The target is a bacterial nuclear transport factor 2 family protein.

Target sequence: MESHIKDLEEVRSLIQLYIDGANGDVGKLKQAFHPDARMMGHIGPMETYIPITDFFAMIEKQPGMAGPNYQTYVRSIDLAGDAGVAVLVETDYMGCDFVDYFSVAKVGGRWQITNKTYAHTGGQPPGA

Starting nanobody (VHH), numbered sequentially along the chain: EVQLLESGGGLVQPGGSLRLSCAASGFPIDYSLMSWVRQAPGKGPEWVSGIWGRRGKTYYADSVKGRFTISRDNSKNTLYLQMNSLRAEDTAVYYCARTFFFGFRAIVIYRGQGTLVTVSS

Here is the predicted structure of the unmutated complex.
């Protein structure tokens, strides 16, 4: 019972590490993600299926992608035992809106994001 | 460790052809967005072509569409660029690269040392 509330708080903190890290802090991204994690989704017609470390490398080379109207909303966190799903809505990330579906797991006693699946739900990148 | 080794550059006359190769090691090329990027003297880098994912979907800049063909051989972990109907404006150092696409922008994560293509009569 006590551990369930603590687990929810830890996963909420993982999502915050993602939010802060995706704007240019690769150290926070590395804290949030399992190193073998992947990401999959689309930006327009472009399908993305990459190791999460390619996302880290992109952030390192192009920090500050959160736009002036960047906003986030944690839609849900649904945990059972040592596994779960978190859903994040984000707007104006380099002109695009996304919904991120994170798989999360407790690995070695620590919650980590094990996968990111995302949907491009609005907006257009600059120069589209 | 990750290595990208480009080859096949050289001097060619306008209207000619070249085939560039890129031997990759340290990662499977079909799990990444692999691209060719070129840099002409005195200019910034220009994305040329990409091949992506397990299905090998291909993409081309408008400046090369219909003239250049990207391909790969996953068993050799090698990326290729067949360049036909070459023009003087194709003169550049060509880089094999791992890239990330955001919108229509290819962000270079890692590239090789490049191979020089000169198109001149």
């Amino acid at each position: 019972m006590e551990s369930h509330i603590k687990d929810l708080e830890e996963v909420r903190s993982l999502i915050q590490l993602y939010i802060d890290g995706a704007n240019g802090d690769v150290g926070k991204l590395k804290q949030a993600f399992h190193p073998d994690a992947r990401m999959m989704g689309h930006i327009g017609p472009m399908e993305t299926y990459i190791p999460i470390t390619d996302f880290f490398a992109m952030i390192e080379k192009q920090p500050g992608m959160a736009g002036p109207n960047y906003q986030t909303y944690v839609r849900s966190i649904d945990l059972a035992g040592d596994a779960g799903v978190a859903v994040l809505v984000e707007t104006d990330y380099m002109g695009c809106d996304f919904v991120d579906y994170f798989s999360v797991a407790k690995v070695g006693g620590r919650w980590q994001i094990t996968n990111k699946t995302y949907a491009h739900t609005g907006g257009q990148p600059p120069g589209a | 460790e990750v290595q990208l080794l480009e080859s096949g550059g050289g001097l060619v006359q306008p209207g000619g052809s070249l085939r560039l190769s890129c031997a990759a090691s340290g990662f499977p090329i079909d799990y990444s967005l692999m691209s060719w990027v070129r840099q002409a003297p005195g200019k910034g880098p220009e994305w040329v072509s990409g091949i992506w994912g397990r299905r090998g979907k291909t993409y081309y800049a408008d400046s090369v569409k219909g003239r250049f063909t990207i391909s790969r051989d996953n068993s050799k972990n090698t990326l290729y660029l067949q360049m036909n109907s070459l023009r003087a404006e194709d003169t550049a150092v060509y880089y094999c690269a791992r890239t990330f696409f955001f919108g229509f922008r290819a962000i270079v994560i890692y590239r090789g040392q490049g191979t020089l293509v000169t198109v001149s009569s």

All structures here are predicted, and every outcome is computed from their interfaces rather than measured.

The first mutant, F100L, has lower predicted affinity than the starting design. In the start, F100 of CDR3 lies against a hydrophobic patch formed by the target's M39, I50, F55 and M58. Leucine may be too small to cover this patch, but the mutant's pose is too uncertain to show its contacts. The start remains the running best.

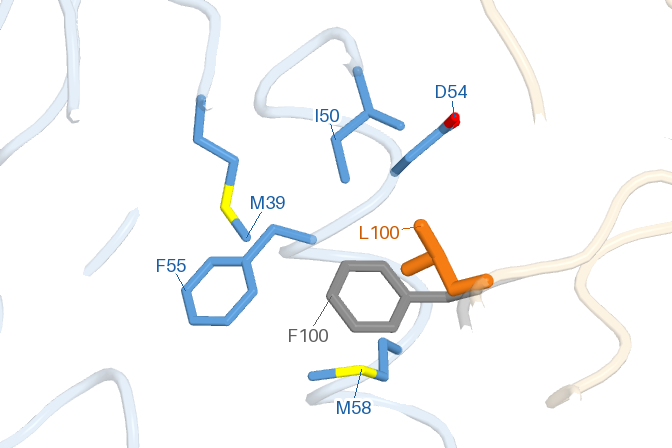
F100L, with the old side chain in gray, the new one in orange, and target residues M39, I50, D54, F55 and M58 in blue. Each close-up shows one of several predicted models, with close polar atoms joined by dashes; the text goes by what most predictions agree on, which may be fewer bonds.

W52Y and F102M together leave predicted affinity about the same. In CDR2, Y52 keeps the tryptophan's hydrogen bond to the backbone of target E47. In CDR3, M102 touches only target M46, whereas F102 reaches I43, M65, Y93, M94, C96, F98 and P125. Neighboring F101 picks up target I43 and M94, which may compensate. Neither mutation is kept.

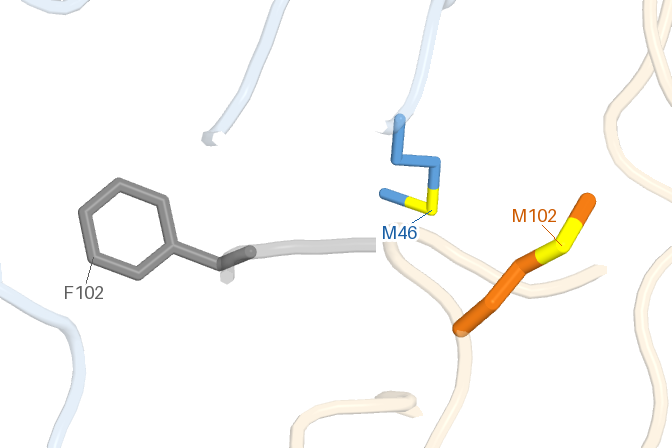
F102M beside target M46, with the old binder laid onto the new pose.

V108Q, in CDR3, is computed to be unfavorable and is dropped. The valine only grazes target K61, and the mutant cannot be placed reliably, so the contacts do not explain the loss.

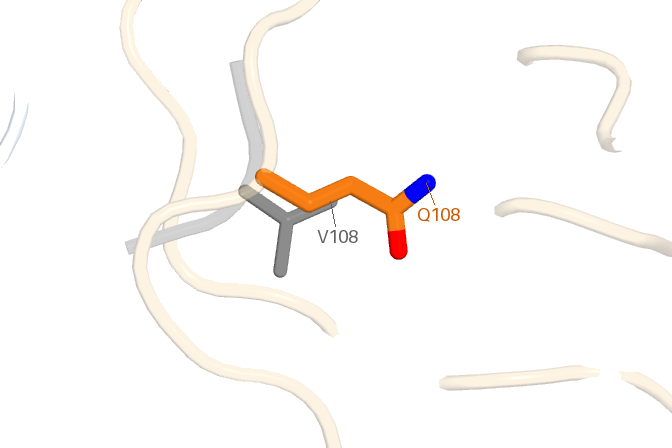
V108Q, with no target residue near enough to be drawn.

F101M outperforms the start in silico and becomes the running best. Both side chains at this CDR3 position rest on target M46. The gains appear elsewhere: binder K57 forms a salt bridge with target E47, F102 reaches target P126, and F104 meets target M46. The slimmer, more flexible methionine may let the surrounding loops settle closer.

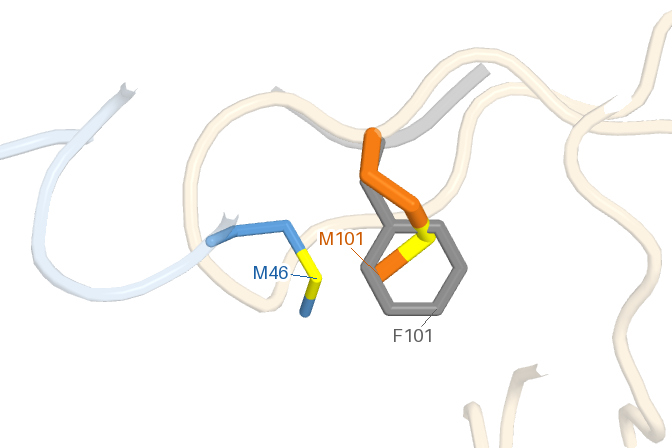
F101M next to target M46.

Predicted affinity is lower with F104R, so F104 stays. In the running best, this CDR3 ring lies on the target's P45 and M46, whereas arginine merely brushes target G127. The salt bridge from binder K57 to target E47 also disappears. A charged side chain is probably a poor match for these nonpolar partners.

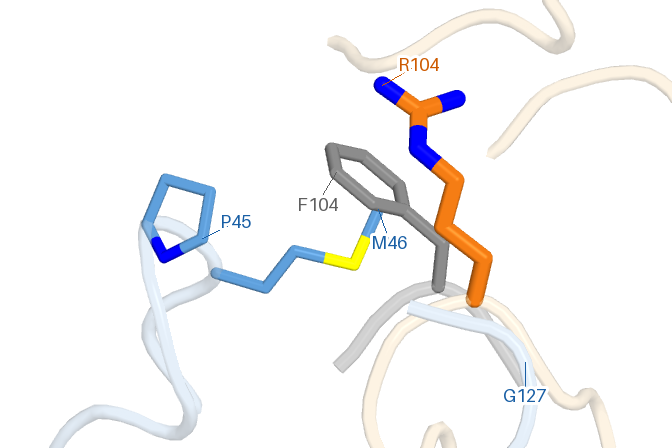
F104R with target residues P45, M46 and G127.

The F102L mutant performs about as well as the running best in silico and is not adopted. The phenylalanine contacts the target's I43, M65, M94, C96, F98, P125 and P126, of which leucine retains only M94. The contacts do not explain why so much packing can go without a clear cost, though leucine, like the earlier methionine, keeps the position hydrophobic.

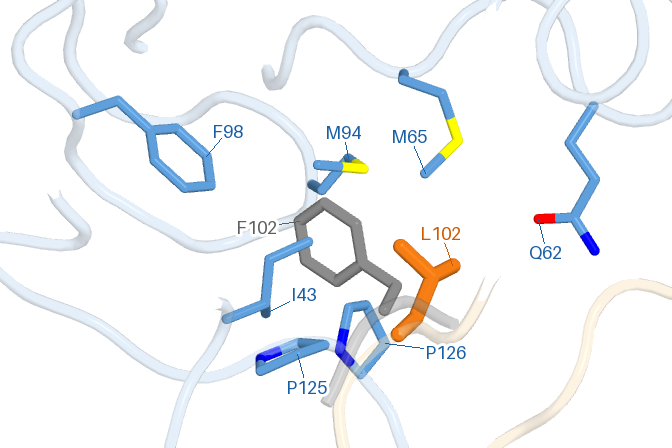
F102L among target residues I43, Q62, M65, M94, F98, P125 and P126.

Combining F102W with I107S gives far lower predicted affinity, and both are discarded. In the running best, I107 of CDR3 sits against the target's M58, K61 and Q62, while F102 occupies its largely hydrophobic site. The mutant has no trustworthy pose. Tryptophan may crowd that site, or serine may forfeit the isoleucine's packing, but the two effects cannot be separated.

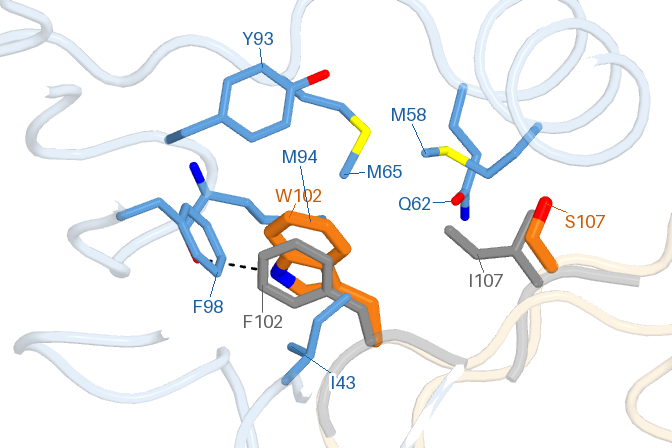
F102W and I107S with target residues I43, M58, Q62, M65, Y93, M94 and F98.

Y31T, in CDR1, is computed to be roughly neutral. Tyrosine and threonine both make only glancing contact with the target's R38, Y49 and P51, which suggests that the ring contributes little here. The running best keeps Y31.

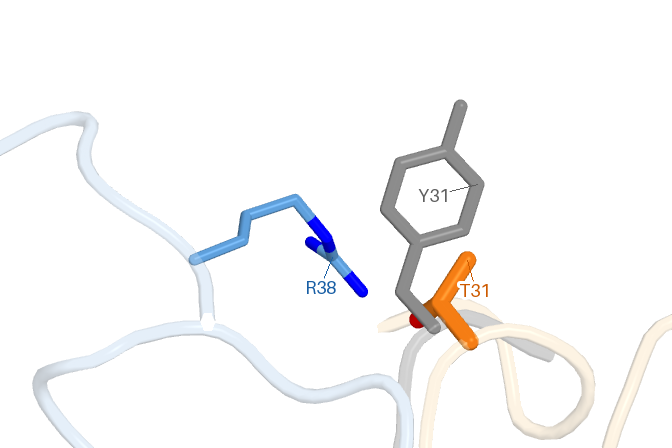
Y31T near target R38.

With W52S, predicted affinity is far higher, and the mutation joins F101M in the running best. Serine gives up the tryptophan's packing against the target's E47, T48 and Y49 but preserves a hydrogen bond to the E47 backbone. Binder L33 now meets target M46, while K57 loses its salt bridge to target E47. Since tyrosine here brings no gain when paired with F102M, a plausible reading is that a small side chain lets the binder sit better against this target strand. The contacts alone do not account for the size of the gain.

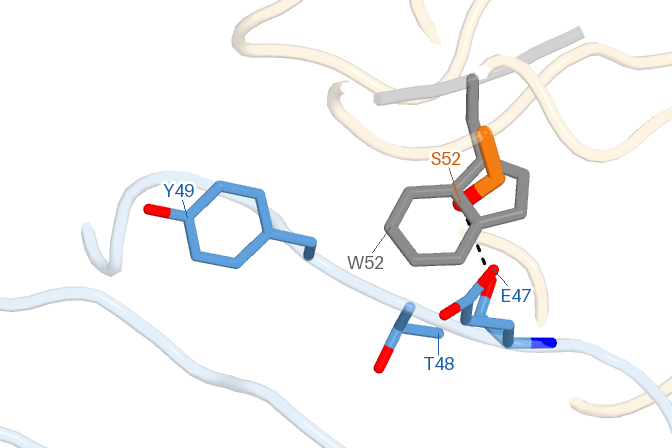
W52S alongside target residues E47, T48 and Y49.

The double mutant F100W with I107L underperforms in silico by a wide margin and is set aside. W100 still covers the target's M39, I50, F55 and M58 but loses I43, and L107 holds target M58 and Q62 but loses K61. Elsewhere, binder L33 parts from target M46, and F102 from target M65 and P126. The larger ring may shift the loops, although the change of branching at position 107 could also be responsible.

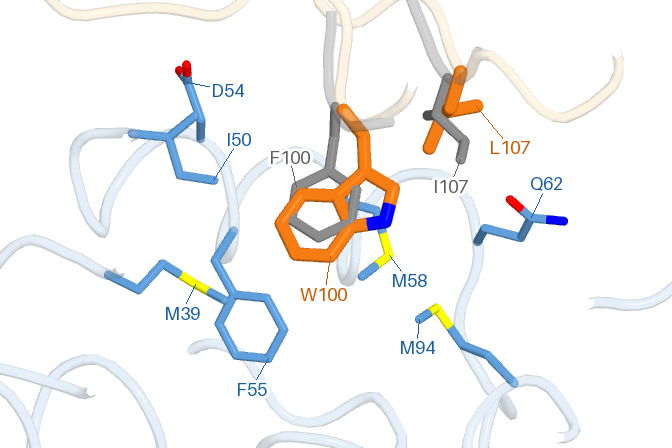
F100W and I107L with target residues M39, I50, D54, F55, M58, Q62 and M94.

L33M with I109L is computed to be favorable, and both enter the running best. In CDR3, L109 keeps the isoleucine's contacts with D54 and A57 on the target helix and adds M58. In CDR1, M33 only skims target M46 and I50, where leucine sits firmly on M46. Binder S52 loses its hydrogen bond to target E47, and F100 its contact with target I43. Better packing along the helix may outweigh these losses, but neither mutation is tested alone.

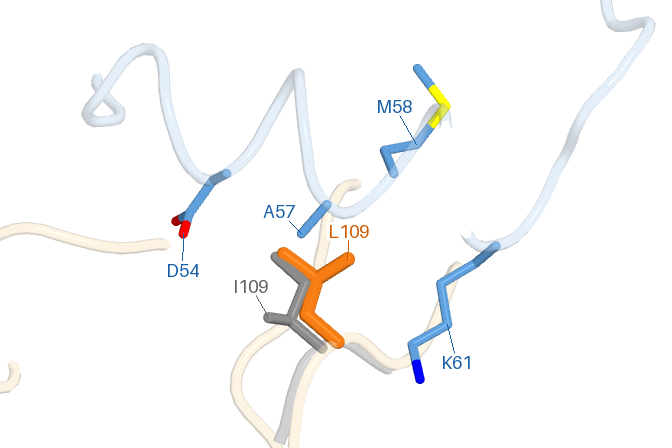
I109L against target residues D54, A57, M58 and K61.

R55H makes little difference to predicted affinity and is not carried forward. This CDR2 arginine forms a salt bridge with target E47, and histidine stays against the same glutamate with a hydrogen bond. One polar contact may replace the other, or the position may simply matter little.

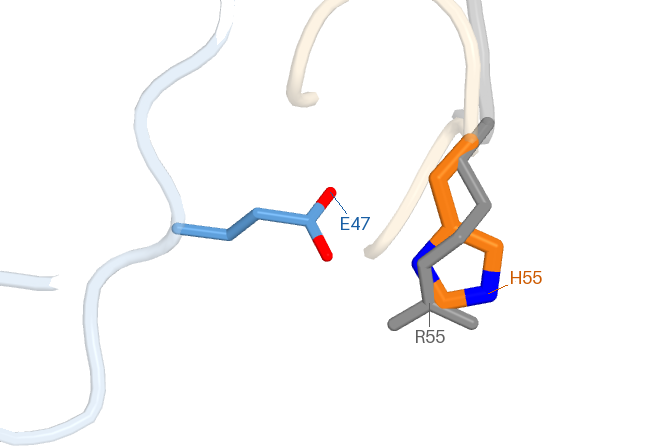
R55H beside target E47.

F100I underperforms the running best in silico. Isoleucine keeps the target's I50 and M58 and touches D54, but no longer reaches M39 or F55. Binder F102 trades target C96 for M58, and F104 loses both its backbone hydrogen bond to target P126 and its contact with G127. As with leucine, hydrophobicity without the ring's reach seems insufficient, and F100 is retained.

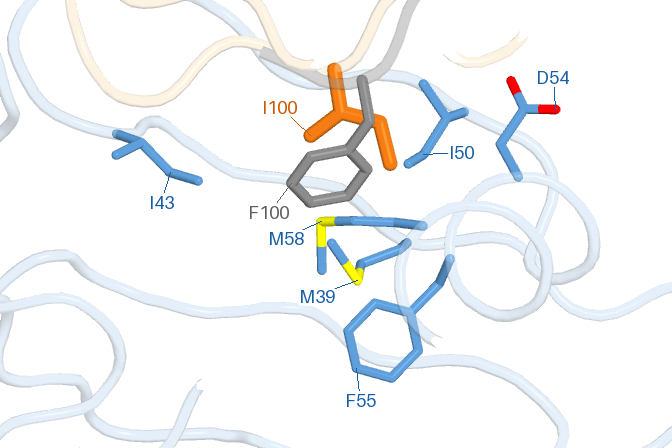
F100I among target residues M39, I43, I50, D54, F55 and M58.

For F100S, predicted affinity is also lower, and the running best stands. Serine hydrogen-bonds to the backbone of target D54 and touches M58, but gives up M39, I50 and F55. Binder F104 again loses its hold on target P126 and G127, while L109 shifts from target M58 to K61. The new polar contact apparently cannot repay the lost hydrophobic packing.

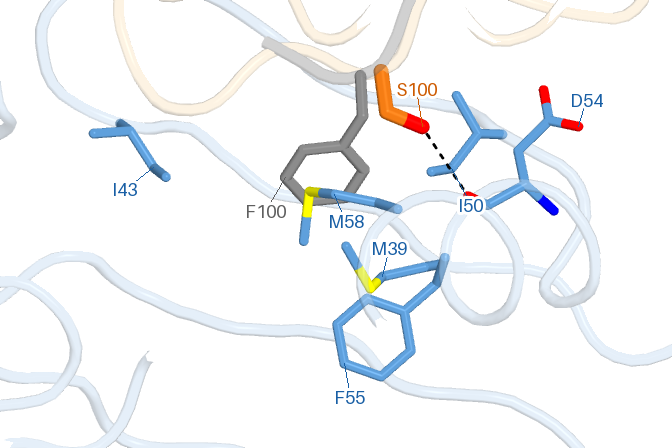
F100S with target residues M39, I43, I50, D54, F55 and M58.

R55Y comes out about level with the running best in silico and is not kept. Tyrosine loses the salt bridge to target E47 and finds no consistent contact in its place. Taken with R55H, this suggests that the bridge adds little, as is common for charge pairs that compete with water.

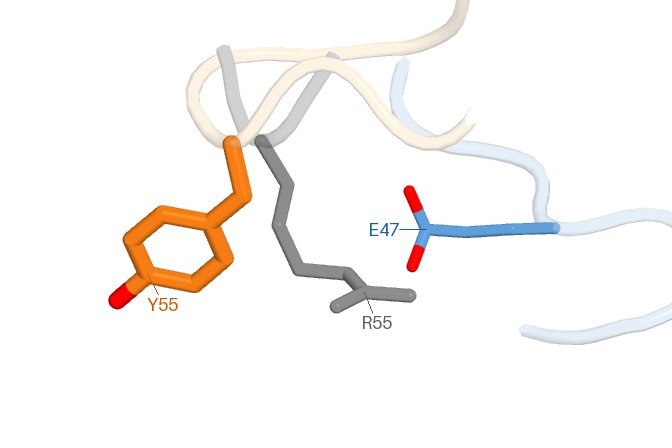
R55Y near target E47.

The best design overall carries L33M, W52S, F101M and I109L. Its predicted affinity is far higher than that of the start, and its interface is modelled with confidence.

Final sequence: EVQLLESGGGLVQPGGSLRLSCAASGFPIDYSMMSWVRQAPGKGPEWVSGISGRRGKTYYADSVKGRFTISRDNSKNTLYLQMNSLRAEDTAVYYCARTFMFGFRAIVLYRGQGTLVTVSS

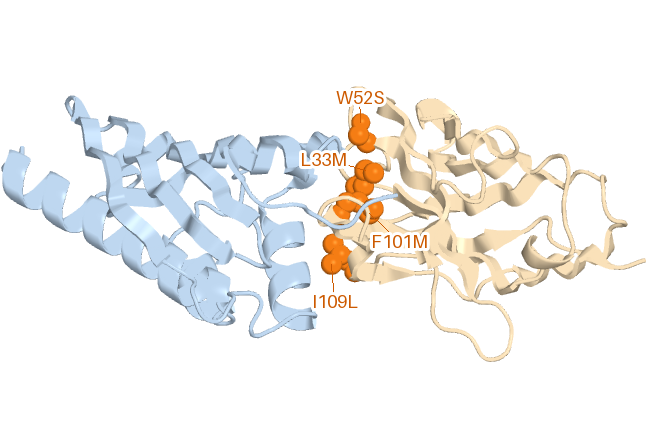
The final complex, with the target in pale blue, the binder in pale orange, and side chains that differ from the start as orange spheres.

Against this target, the predictions favor a largely hydrophobic CDR3 with side chains of well-matched size. The clearest preference is for phenylalanine at binder position 100, covering the target's M39, I50, F55 and M58, where leucine, isoleucine and serine all fall short. Phenylalanine is preferred to arginine at 104, beside target P45 and M46, and methionine to phenylalanine at 101, on target M46. Binder I107 and L109 supply aliphatic packing along the target surface from D54 to Q62. F102 makes broad contact around target I43, M94 and F98, yet leucine serves about equally well.

Outside CDR3, the predictions strongly favor a small serine over tryptophan at binder position 52, while M33 and L109 are supported only as a pair. Positions 31 and 55 tolerate the replacements tried, and salt bridges to target E47 appear dispensable. Beyond smaller side chains at 100 and arginine at 104, the changes to avoid are V108Q and the pairs F100W with I107L and F102W with I107S, both of which bring large predicted losses.